The target was thiamine-phosphate synthase from Marinilabiliaceae.

Target sequence: MKKKSIARLHFITSPSPQGYLDQIQSVVFGGANWVQLRMKDEAIEEIEKTAVQALSFCMDNGTTFIMNDHVEIAAKIGADGVHLGKNDISPDQAREILGPQAIIGGTANTFDDIERLVSMGVDYIGLGPFRFTETKKNLSPVLGIESYNSIVSKCKEKGITIPIIAIGGLIADDLQDLFSSGVHGVAVSSFITKQEQPGAATLELLQKIGKYSSANWTKFH

Starting minibinder sequence: MSKKEKLIQVAIEIVEQYIKMLRKGKGNLTNKKLQRLAKRIMNLAKEIAGDKYKEPIEEQYEAAKNAKTDEEKIKILEKLKEILEKLLKE

Predicted structure:
């Protein structure tokens, strides 16, 4: 049985006056097929309640639903998968809880991190931070485009084919260079949630991603 | 504005954006993406007004399956917009 494919746009929630479910609904109408619920500094009961509502909406709309951490909640409600940071449980431990069909992503800051995550059986890698962002505290040193070019090139040399998702402070103007580096996709959070119309902003990003991720585009860069 | 009204307005904005893009020849709207949008609008309509708009939205879903031109897609989007505007008044 085959897992769901890894999307080229990962929307990650952030705090907003409208709330987490409203964010998800707006970006899904804008065309997002992949959302990650991240609810920092919230009570576990509120995280589970919101996750149940968000998963139900995502299932009805054909959208992949990922929990940021909270592997036990993900298992309990049947989320499509989890994304794990460096201080979360290890990907191999999460796999024991979630089973072989779950999507497991891991955070990497260096090529050595990528090798470690691959050995633990992740399905995708979040490589960052590209730029400083207030969305995540305790950030590692900023990578920038030169580090993405170098790290992705080294992955290719070593035969590492796991999808790499660029993360951390991304804005629309970063996409051309990032896709030229060979990343599979990008993750965004506050860039979308701070827009007056998050759904329309999502649609515009998806149009650019389609352009920059095409076989002809990546062939020339 | 209520949460339901806000989501209807989001859907209208998306439909309007696609119409503008197609009229300018600058958008990529596949039949599959248009069908997904119609289904999302159907789910929203069902939540707000039950089956009142089920048949007209299903007609647009099936039209999207076989659309061959941007003009056909624009007509589908215009009908979906009309339904959303009626929902907003519910």
């Amino acid at each position: 049985m085959k897992k769901k494919s890894i999307a080229r746009l990962h929307f990650i929630t952030s705090p907003s006056p409208q709330g987490y479910l409203d964010q998800i609904q707006s970006v899904v109408f804008g065309g997002a097929n992949w959302v990650q619920l991240r609810m920092k500094d919230e009570a576990i009961e509120e995280i589970e309640k919101t996750a149940v509502q968000a998963l139900s909406f995502c299932m009805d709309n054909g959208t992949t639903f990922i929990m940021n951490d909270h592997v036990e909640i993900a298992a309990k409600i049947g989320a499509d998968g989890v994304h794990l940071g460096k201080n979360d449980i290890s990907p191999d431990q999460a796999r024991e809880i979630l089973g072989p069909q779950a999507i497991i992503g891991g955070t990497a800051n260096t090529f050595d991190d990528i090798e470690r995550l691959v050995s633990m059986g992740v399905d995708y890698i979040g490589l960052g931070p590209f730029r400083f962002t207030e969305t995540k505290k305790n950030l590692s040193p900023v990578l920038g485009i030169e580090s993405y070019n170098s790290i992705v090139s080294k992955c290719k040399e070593k035969g590492i084919t796991i999808p790499i998702i660029a993360i951390g402070g991304l804005i629309a103007d970063d996409l051309q260079d990032l896709f030229s580096s060979g990343v599979h996709g990008v993750a965004v959070s506050s860039f979308i949630t701070k827009q007056e119309q998050p759904g329309a902003a999502t649609l515009e990003l998806l149009q650019k991603i389609g352009k920059y991720s095409s076989a002809n585009w990546t062939k020339f860069h | 504005m209520s949460k339901k009204e806000k989501l209807i307005q989001v859907a209208i904005e998306i439909v309007e954006q696609y119409i503008k893009m197609l009229r300018k020849g600058k958008g990529n709207l596949t039949n599959k993406k248009l069908q997904r949008l119609a289904k999302r609008i159907m789910n929203l309509a069902k939540e707000i007004a039950g089956d009142k708009y089920k048949e007209p939205i299903e007609e647009q879903y099936e039209a999207a399956k076989n659309a061959k031109t941007d003009e056909e897609k624009i007509k589908i989007l215009e009908k979906l917009k009309e339904i959303l505007e009626k929902l907003l008044k519910e």

All structures and binding effects described here were computed, not measured.

## Candidate 1: Glu13Ile and Leu37Val

Binder Glu13, in helix 1, hydrogen-bonded to target Gln197, while Leu37, in helix 2, grazed target Phe29. In silico, the Glu13Ile/Leu37Val variant's affinity declined sharply relative to the starting design. Ile13 still touched Gln197 but could not hydrogen-bond to it, and Val37 made no lasting contact. Hydrogen bonds lost elsewhere may have added to the cost.

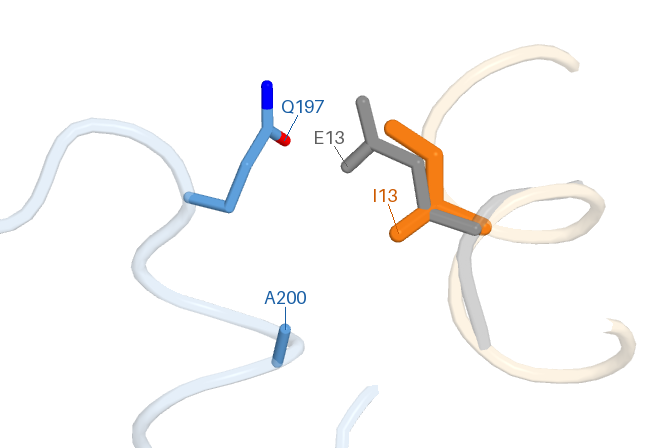
Glu13Ile near target Gln197 and Ala200, with the old side chain gray, the new one orange and target residues blue. Here and below, any dashes link polar atoms that lie close in one sampled model; the text follows the consensus of the predictions, so the two can differ.

## Candidate 2: Ile14Phe and Gln17Met

In helix 1, Ile14 rested against target Phe29, Gly30, Gly199 and Leu203, while Gln17 touched Leu203 and hydrogen-bonded to target Glu204. With Ile14Phe and Gln17Met, predicted affinity fell steeply. No reliable binding arrangement emerged, perhaps because phenylalanine was too bulky so near the target's backbone.

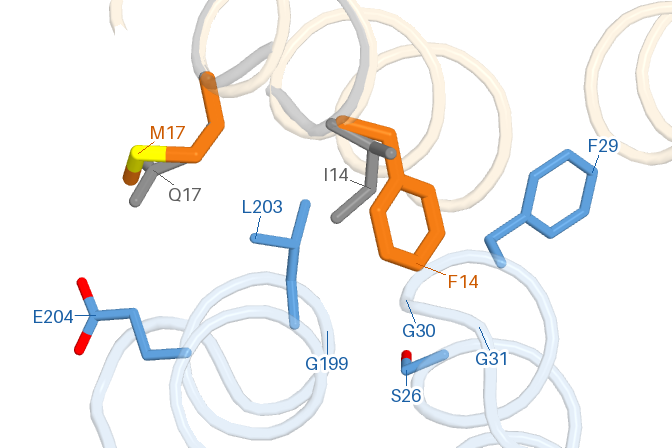
Ile14Phe and Gln17Met overlaid on the earlier pose, near target Phe29, Gly30, Leu203 and Glu204.

## Candidate 3: Gln17Tyr and Ile41Phe

Aromatic rings replaced binder Gln17, the partner of target Glu204, and Ile41, which brushed target Phe29 from helix 2. Binding was expected to weaken greatly. The binder could not be placed with confidence, so crowding by the rings was only a guess.

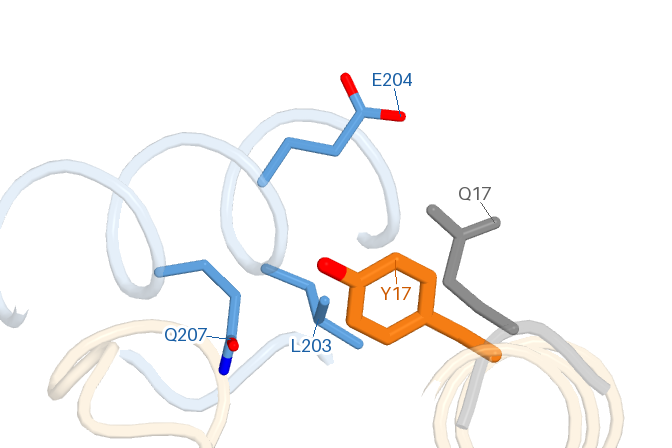
Gln17Tyr overlaid on the earlier pose, near target Leu203, Glu204 and Gln207.

## Candidate 4: Glu13Tyr and Ile14Met

These mutations changed neighboring binder residues: Glu13, bonded to target Gln197, and Ile14, seated against target Gly30 and Gly199. Computed affinity dropped far below that of the starting design. The binding geometry was uncertain, though the longer methionine may have fitted poorly against the glycines.

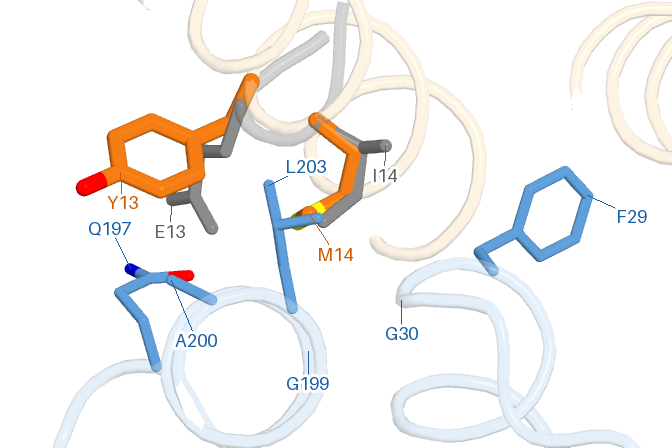
Ile14Met and Glu13Tyr near target Phe29, Gly30, Gln197 and Gly199.

## Candidate 5: Ile41Thr and Leu44Val

Binder Leu44 leaned on target Phe29 from helix 2, and Ile41 touched it lightly. With Ile41Thr and Leu44Val, modelled affinity fell a long way. No convincing complex formed. Shrinking both side chains may have stripped nonpolar cover from the ring or loosened the binder's own core.

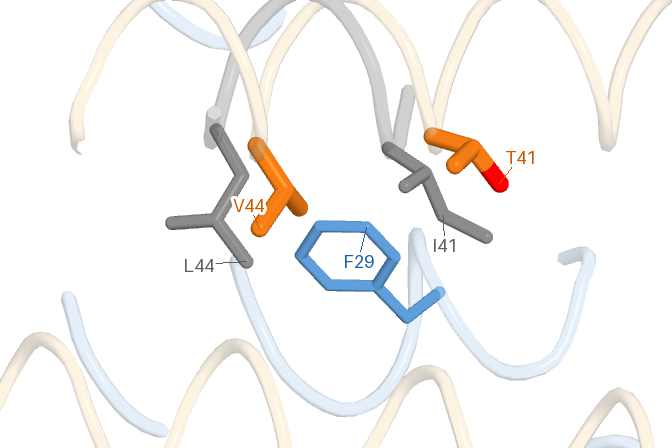
Leu44Val and Ile41Thr beside target Phe29.

## Candidate 6: Glu13His and Met21Glu

Along helix 1, Glu13 bonded to target Gln197, and Met21 lay against target Leu203 and Gln207. With Glu13His and Met21Glu applied, the interaction was predicted to weaken markedly. Both new residues only skimmed the target, and binder Asn28 and Arg36 lost hydrogen bonds. A charged glutamate probably made a poor neighbor for Leu203.

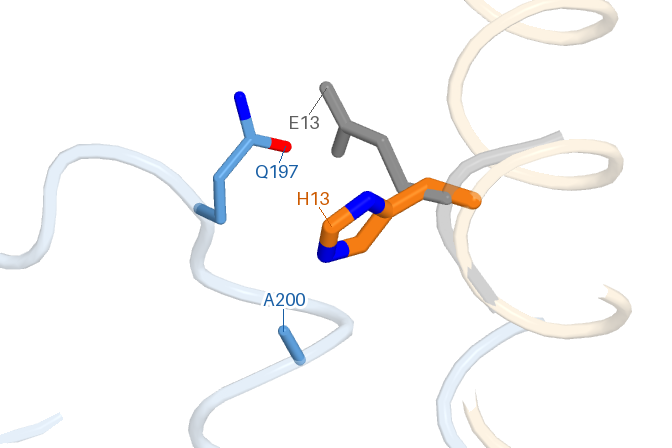
Glu13His near target Gln197 and Ala200.

## Candidate 7: Arg40Ala and Leu44Glu

Arg40, in helix 2, hydrogen-bonded to the backbone of target Val28 and Asn61 and, like binder Leu44, pressed against target Phe29. In silico, this variant's affinity declined severely. Its placement was unreliable, but losing arginine's reach and putting a charge beside the ring were both plausible causes.

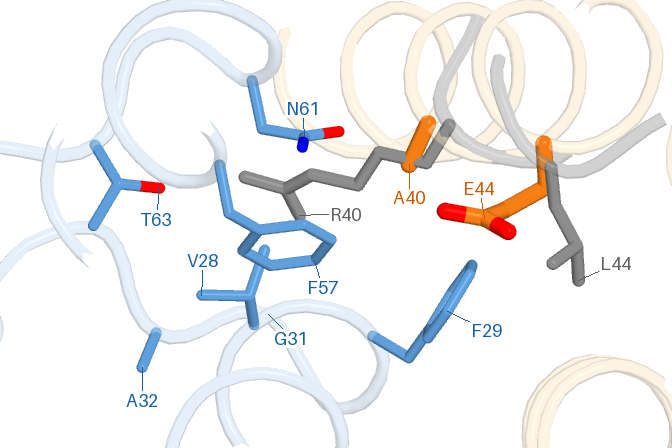
Arg40Ala and Leu44Glu near target Val28, Phe29 and Asn61.

## Candidate 8: Lys3Glu and Leu37Ile

Lys3, early in helix 1, only just reached target Asp22, and binder Leu37 grazed target Phe29. With Lys3Glu and Leu37Ile, predicted affinity plunged. There was no trustworthy pose to inspect. Glu3 might have repelled Asp22, or Ile37 might have disturbed helix packing.

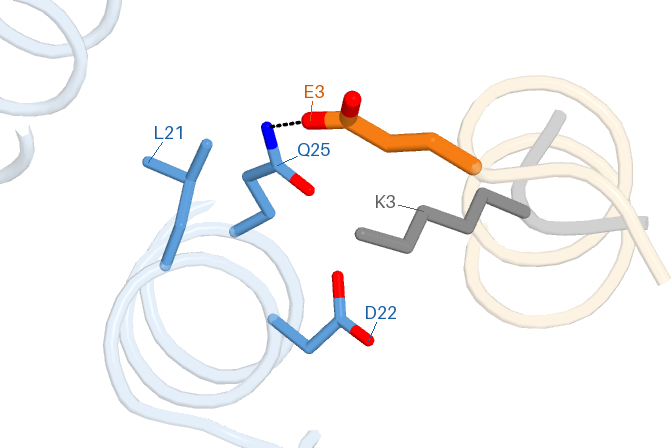
Lys3Glu near target Leu21, Asp22 and Gln25.

## Candidate 9: Ile14Val and Tyr18Arg

Binder Ile14 and Tyr18 both contacted target Leu203 from helix 1. With Ile14Val and Tyr18Arg applied, binding was expected to stay about the same, and the starting design was kept. Val14 lost Leu203 but retained target Phe29, Gly30 and Gly199, while Arg18 still reached Leu203. Binder Met21 gained contact with target Glu204, possibly offsetting hydrogen bonds lost by binder Glu13 and Arg36.

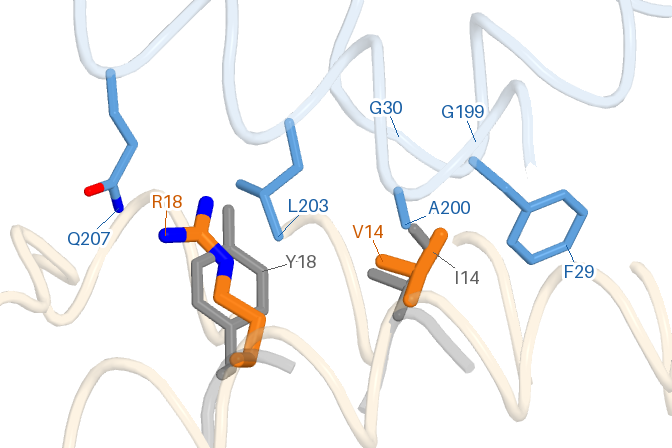
Ile14Val and Tyr18Arg near target Phe29, Gly30, Gly199 and Leu203.

## Candidate 10: Arg36Lys and Arg40Glu

From helix 2, Arg36 hydrogen-bonded to target Asn33 and the Gly62 backbone, and Arg40 to the backbone of target Val28 and Asn61. The variant's computed affinity sank far below the starting design's. Lys36 bonded to the Asn61 backbone instead. Glu40 kept some packing but no backbone bonds, probably because a carboxylate cannot donate hydrogen bonds to carbonyl oxygens.

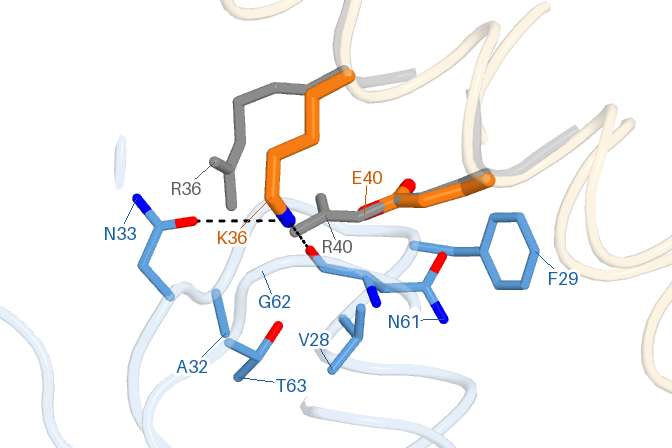
Arg40Glu and Arg36Lys near target Val28, Asn33, Asn61 and Gly62.

## Candidate 11: Lys3Arg and Gln17Leu

Binder Lys3 scarcely met target Asp22, while Gln17 touched target Leu203 and bonded to Glu204. With Lys3Arg and Gln17Leu, predicted affinity rose, making this the best design so far. Arg3 formed a salt bridge with Asp22, and Leu17 traded the hydrogen bond for packing against target Ala200, Leu203 and Glu204. Either the charge pairing or the broader nonpolar contact could have helped, and both mutations were carried forward.

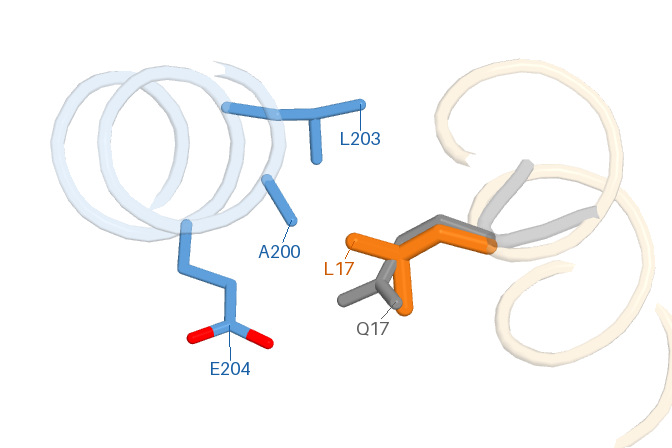
Gln17Leu near target Ala200, Leu203 and Glu204.

## Candidate 12: Ile14Val and Arg36Gln

In the updated binder, Ile14 still sat against target Phe29, Gly30, Gly199 and Leu203, but Arg36 now only brushed target Asn33. With Ile14Val and Arg36Gln applied, binding was predicted to strengthen greatly, and both mutations were kept. Val14 retained all those neighbors with less bulk, and Gln36 hydrogen-bonded to Asn33. Valine had made little difference alongside Tyr18Arg, which hinted at a role for glutamine, but neither mutation was tested alone.

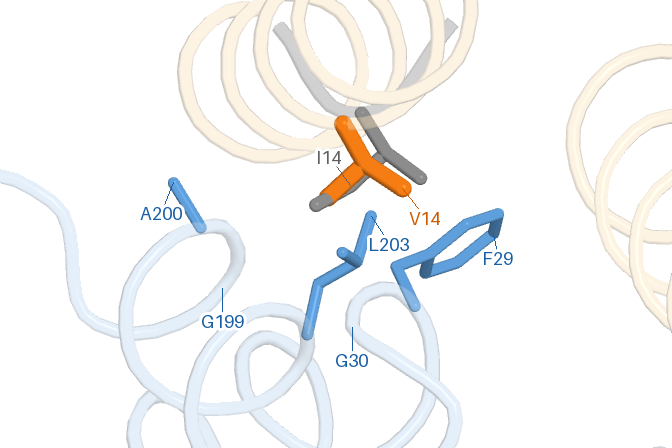
Ile14Val near target Phe29, Gly30, Gly199 and Leu203.

## Candidate 13: Met21Leu and Asn43Tyr

Binder Met21 now spanned target Leu203, Glu204 and Gln207, while Asn43, in helix 2, hydrogen-bonded to target Asn61 and the Asp60 backbone. In silico, this variant's affinity declined sharply relative to the best design so far. Leu21 reached only Gln207, Tyr43 merely grazed Asp60, and binder Gln36 and Arg40 lost hydrogen bonds. Methionine's length and asparagine's compact amide seemed better matched to these spots.

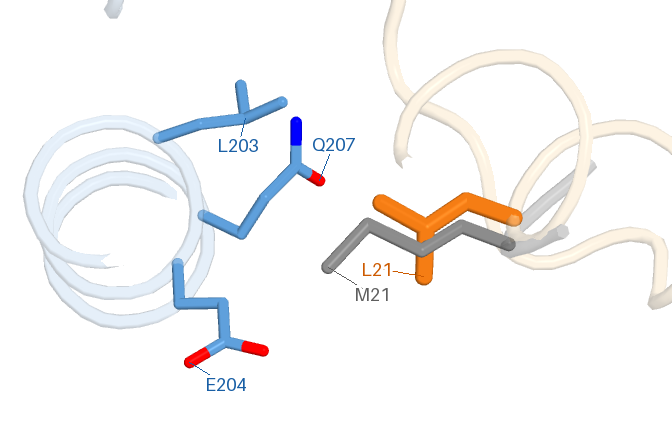
Met21Leu near target Leu203, Glu204 and Gln207.

## Candidate 14: Val14Ser and Leu17Val

Binder Val14 and Leu17 together covered the target patch around Phe29, Ala200 and Leu203. With Val14Ser and Leu17Val, modelled affinity fell steeply. Ser14 made only glancing contacts, and Val17 held on to Ala200 alone. The smaller side chains probably left this patch underfilled.

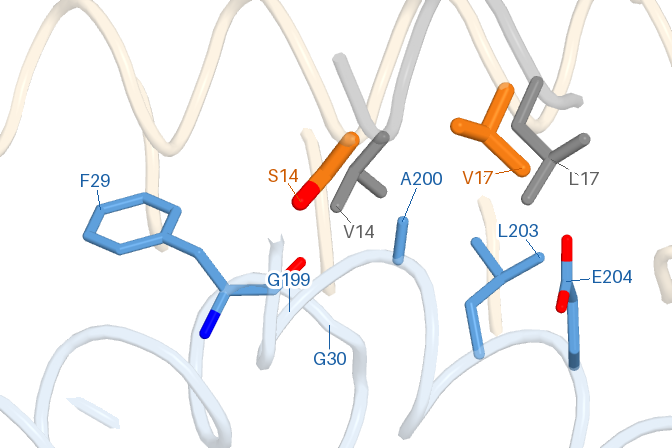
Val14Ser and Leu17Val near target Phe29, Ala200, Leu203 and Glu204.

## Candidate 15: Asn43Leu and Leu44Ile

Binder Asn43 bonded to target Asp60 and Asn61, and Leu44 rested on target Phe29. With Asn43Leu and Leu44Ile applied, the interaction was expected to become much weaker. Ile44 still met Phe29, but Leu43 hardly touched either former partner, and contacts elsewhere slipped. Losing the hydrogen-bonding amide was a likely contributor.

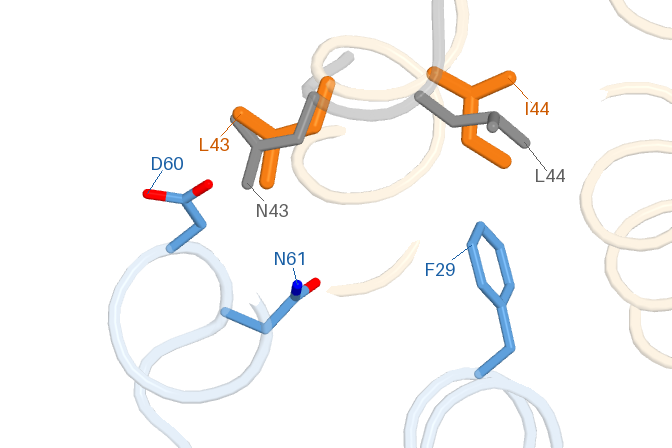
Asn43Leu and Leu44Ile near target Phe29, Asp60 and Asn61.

## Candidate 16: Glu13Ile and Lys33Trp

Binder Glu13 hydrogen-bonded to target Gln197, whereas Lys33, in helix 2, had no consistent target partner. The variant's computed affinity dropped far below that of the best design so far. Trp33 found target Leu206, but Ile13 again touched Gln197 without bonding. The new contact may have been too little to repay that loss, or tryptophan may have carried its own cost.

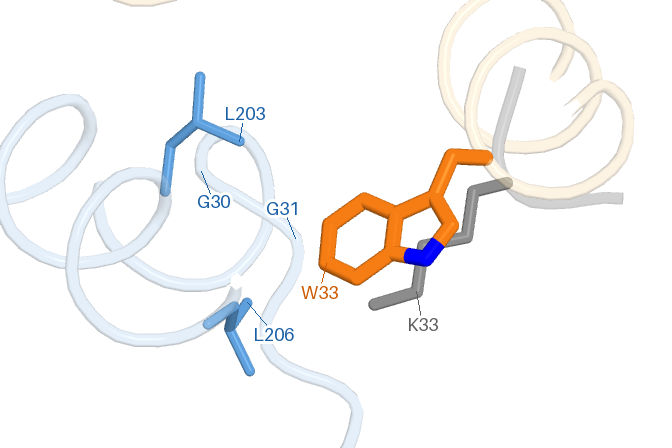
Lys33Trp near target Gly30, Gly31, Leu203 and Leu206.

## Candidate 17: Arg3Glu and Arg40Phe

By now, binder Arg3 only skimmed target Leu21, Asp22 and Gln25, while Arg40 had extended its hydrogen bonding to target Ala32, Asn33 and Thr63. With Arg3Glu and Arg40Phe, predicted affinity fell heavily. No dependable pose was found. Phenylalanine could not supply arginine's hydrogen bonds, a likely cause, and Glu3 may again have repelled Asp22.

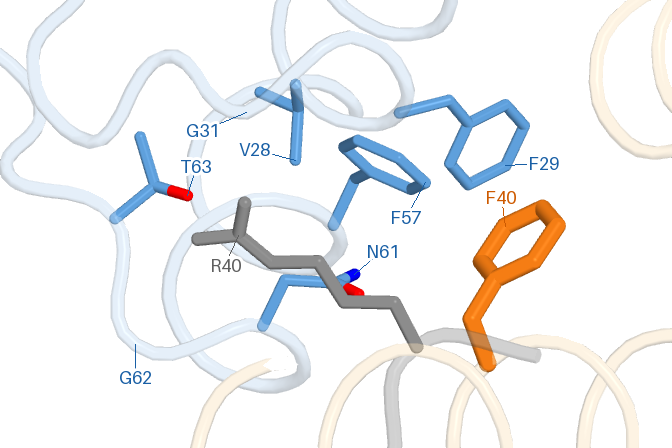
Arg40Phe near target Val28, Phe29, Asn61 and Thr63.

## Candidate 18: Ala11Ser and Asn43Phe

Ala11 tucked against target Phe29 from helix 1, and binder Asn43 bonded to target Asp60 and Asn61. With Ala11Ser and Asn43Phe applied, binding was predicted to weaken drastically. The complex was too uncertain to show why, though a hydroxyl beside the ring and the missing amide were both suspects.

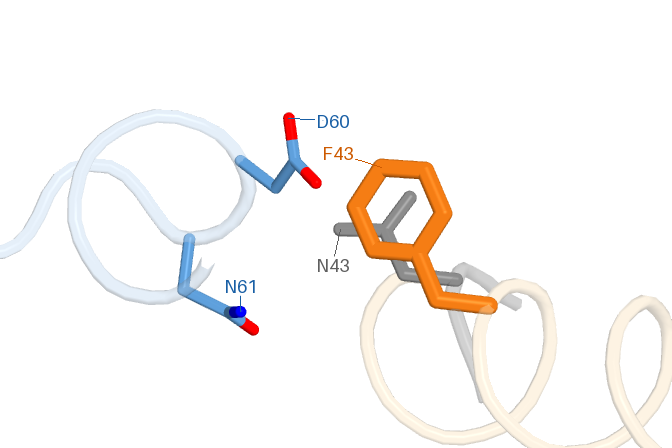
Asn43Phe near target Asp60 and Asn61.

## What the predictions favored

The best design overall was candidate 12, carrying Lys3Arg, Ile14Val, Gln17Leu and Arg36Gln, with predicted binding far better than the starting design's.

Final sequence: MSRKEKLIQVAIEVVELYIKMLRKGKGNLTNKKLQQLAKRIMNLAKEIAGDKYKEPIEEQYEAAKNAKTDEEKIKILEKLKEILEKLLKE

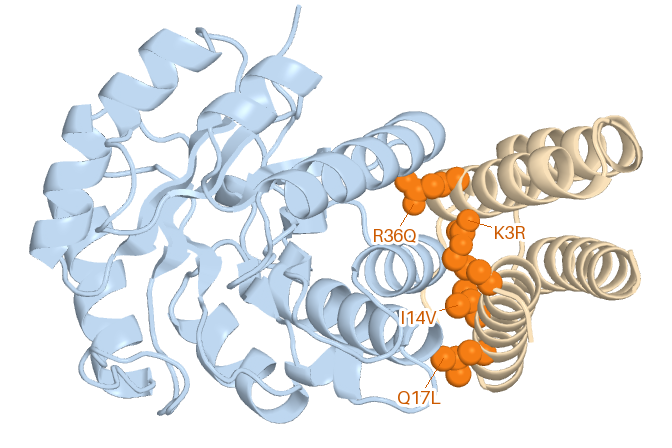
The final complex, with the target pale blue, the binder pale orange and the mutated side chains as orange spheres.

Because mutations came in pairs, the preferences of single positions remained inferences. The predictions favored a closely fitted nonpolar center. Binder Leu7, Ala11, Val14 and Leu44 surrounded target Phe29, while Leu17, Tyr18 and Met21 covered target Leu203. Position 14 suited a compact, branched side chain, 17 suited leucine, and 21 suited the long, flexible methionine.

Around that center, they favored specific hydrogen bonds: binder Glu13 to target Gln197, Gln36 to target Asn33, Asn43 to target Asp60 and Asn61, and Arg40 to the target backbone at Val28, Ala32 and Asn61. A positive residue at binder position 3 appeared preferable near target Asp22, although its salt bridge did not persist.

Candidates fared poorly in the predictions when they put bulkier residues or serine at binder position 14, introduced glutamate at 3, 21, 40 or 44, or swapped the hydrogen-bonding groups at 13, 40 and 43 for nonpolar or aromatic ones.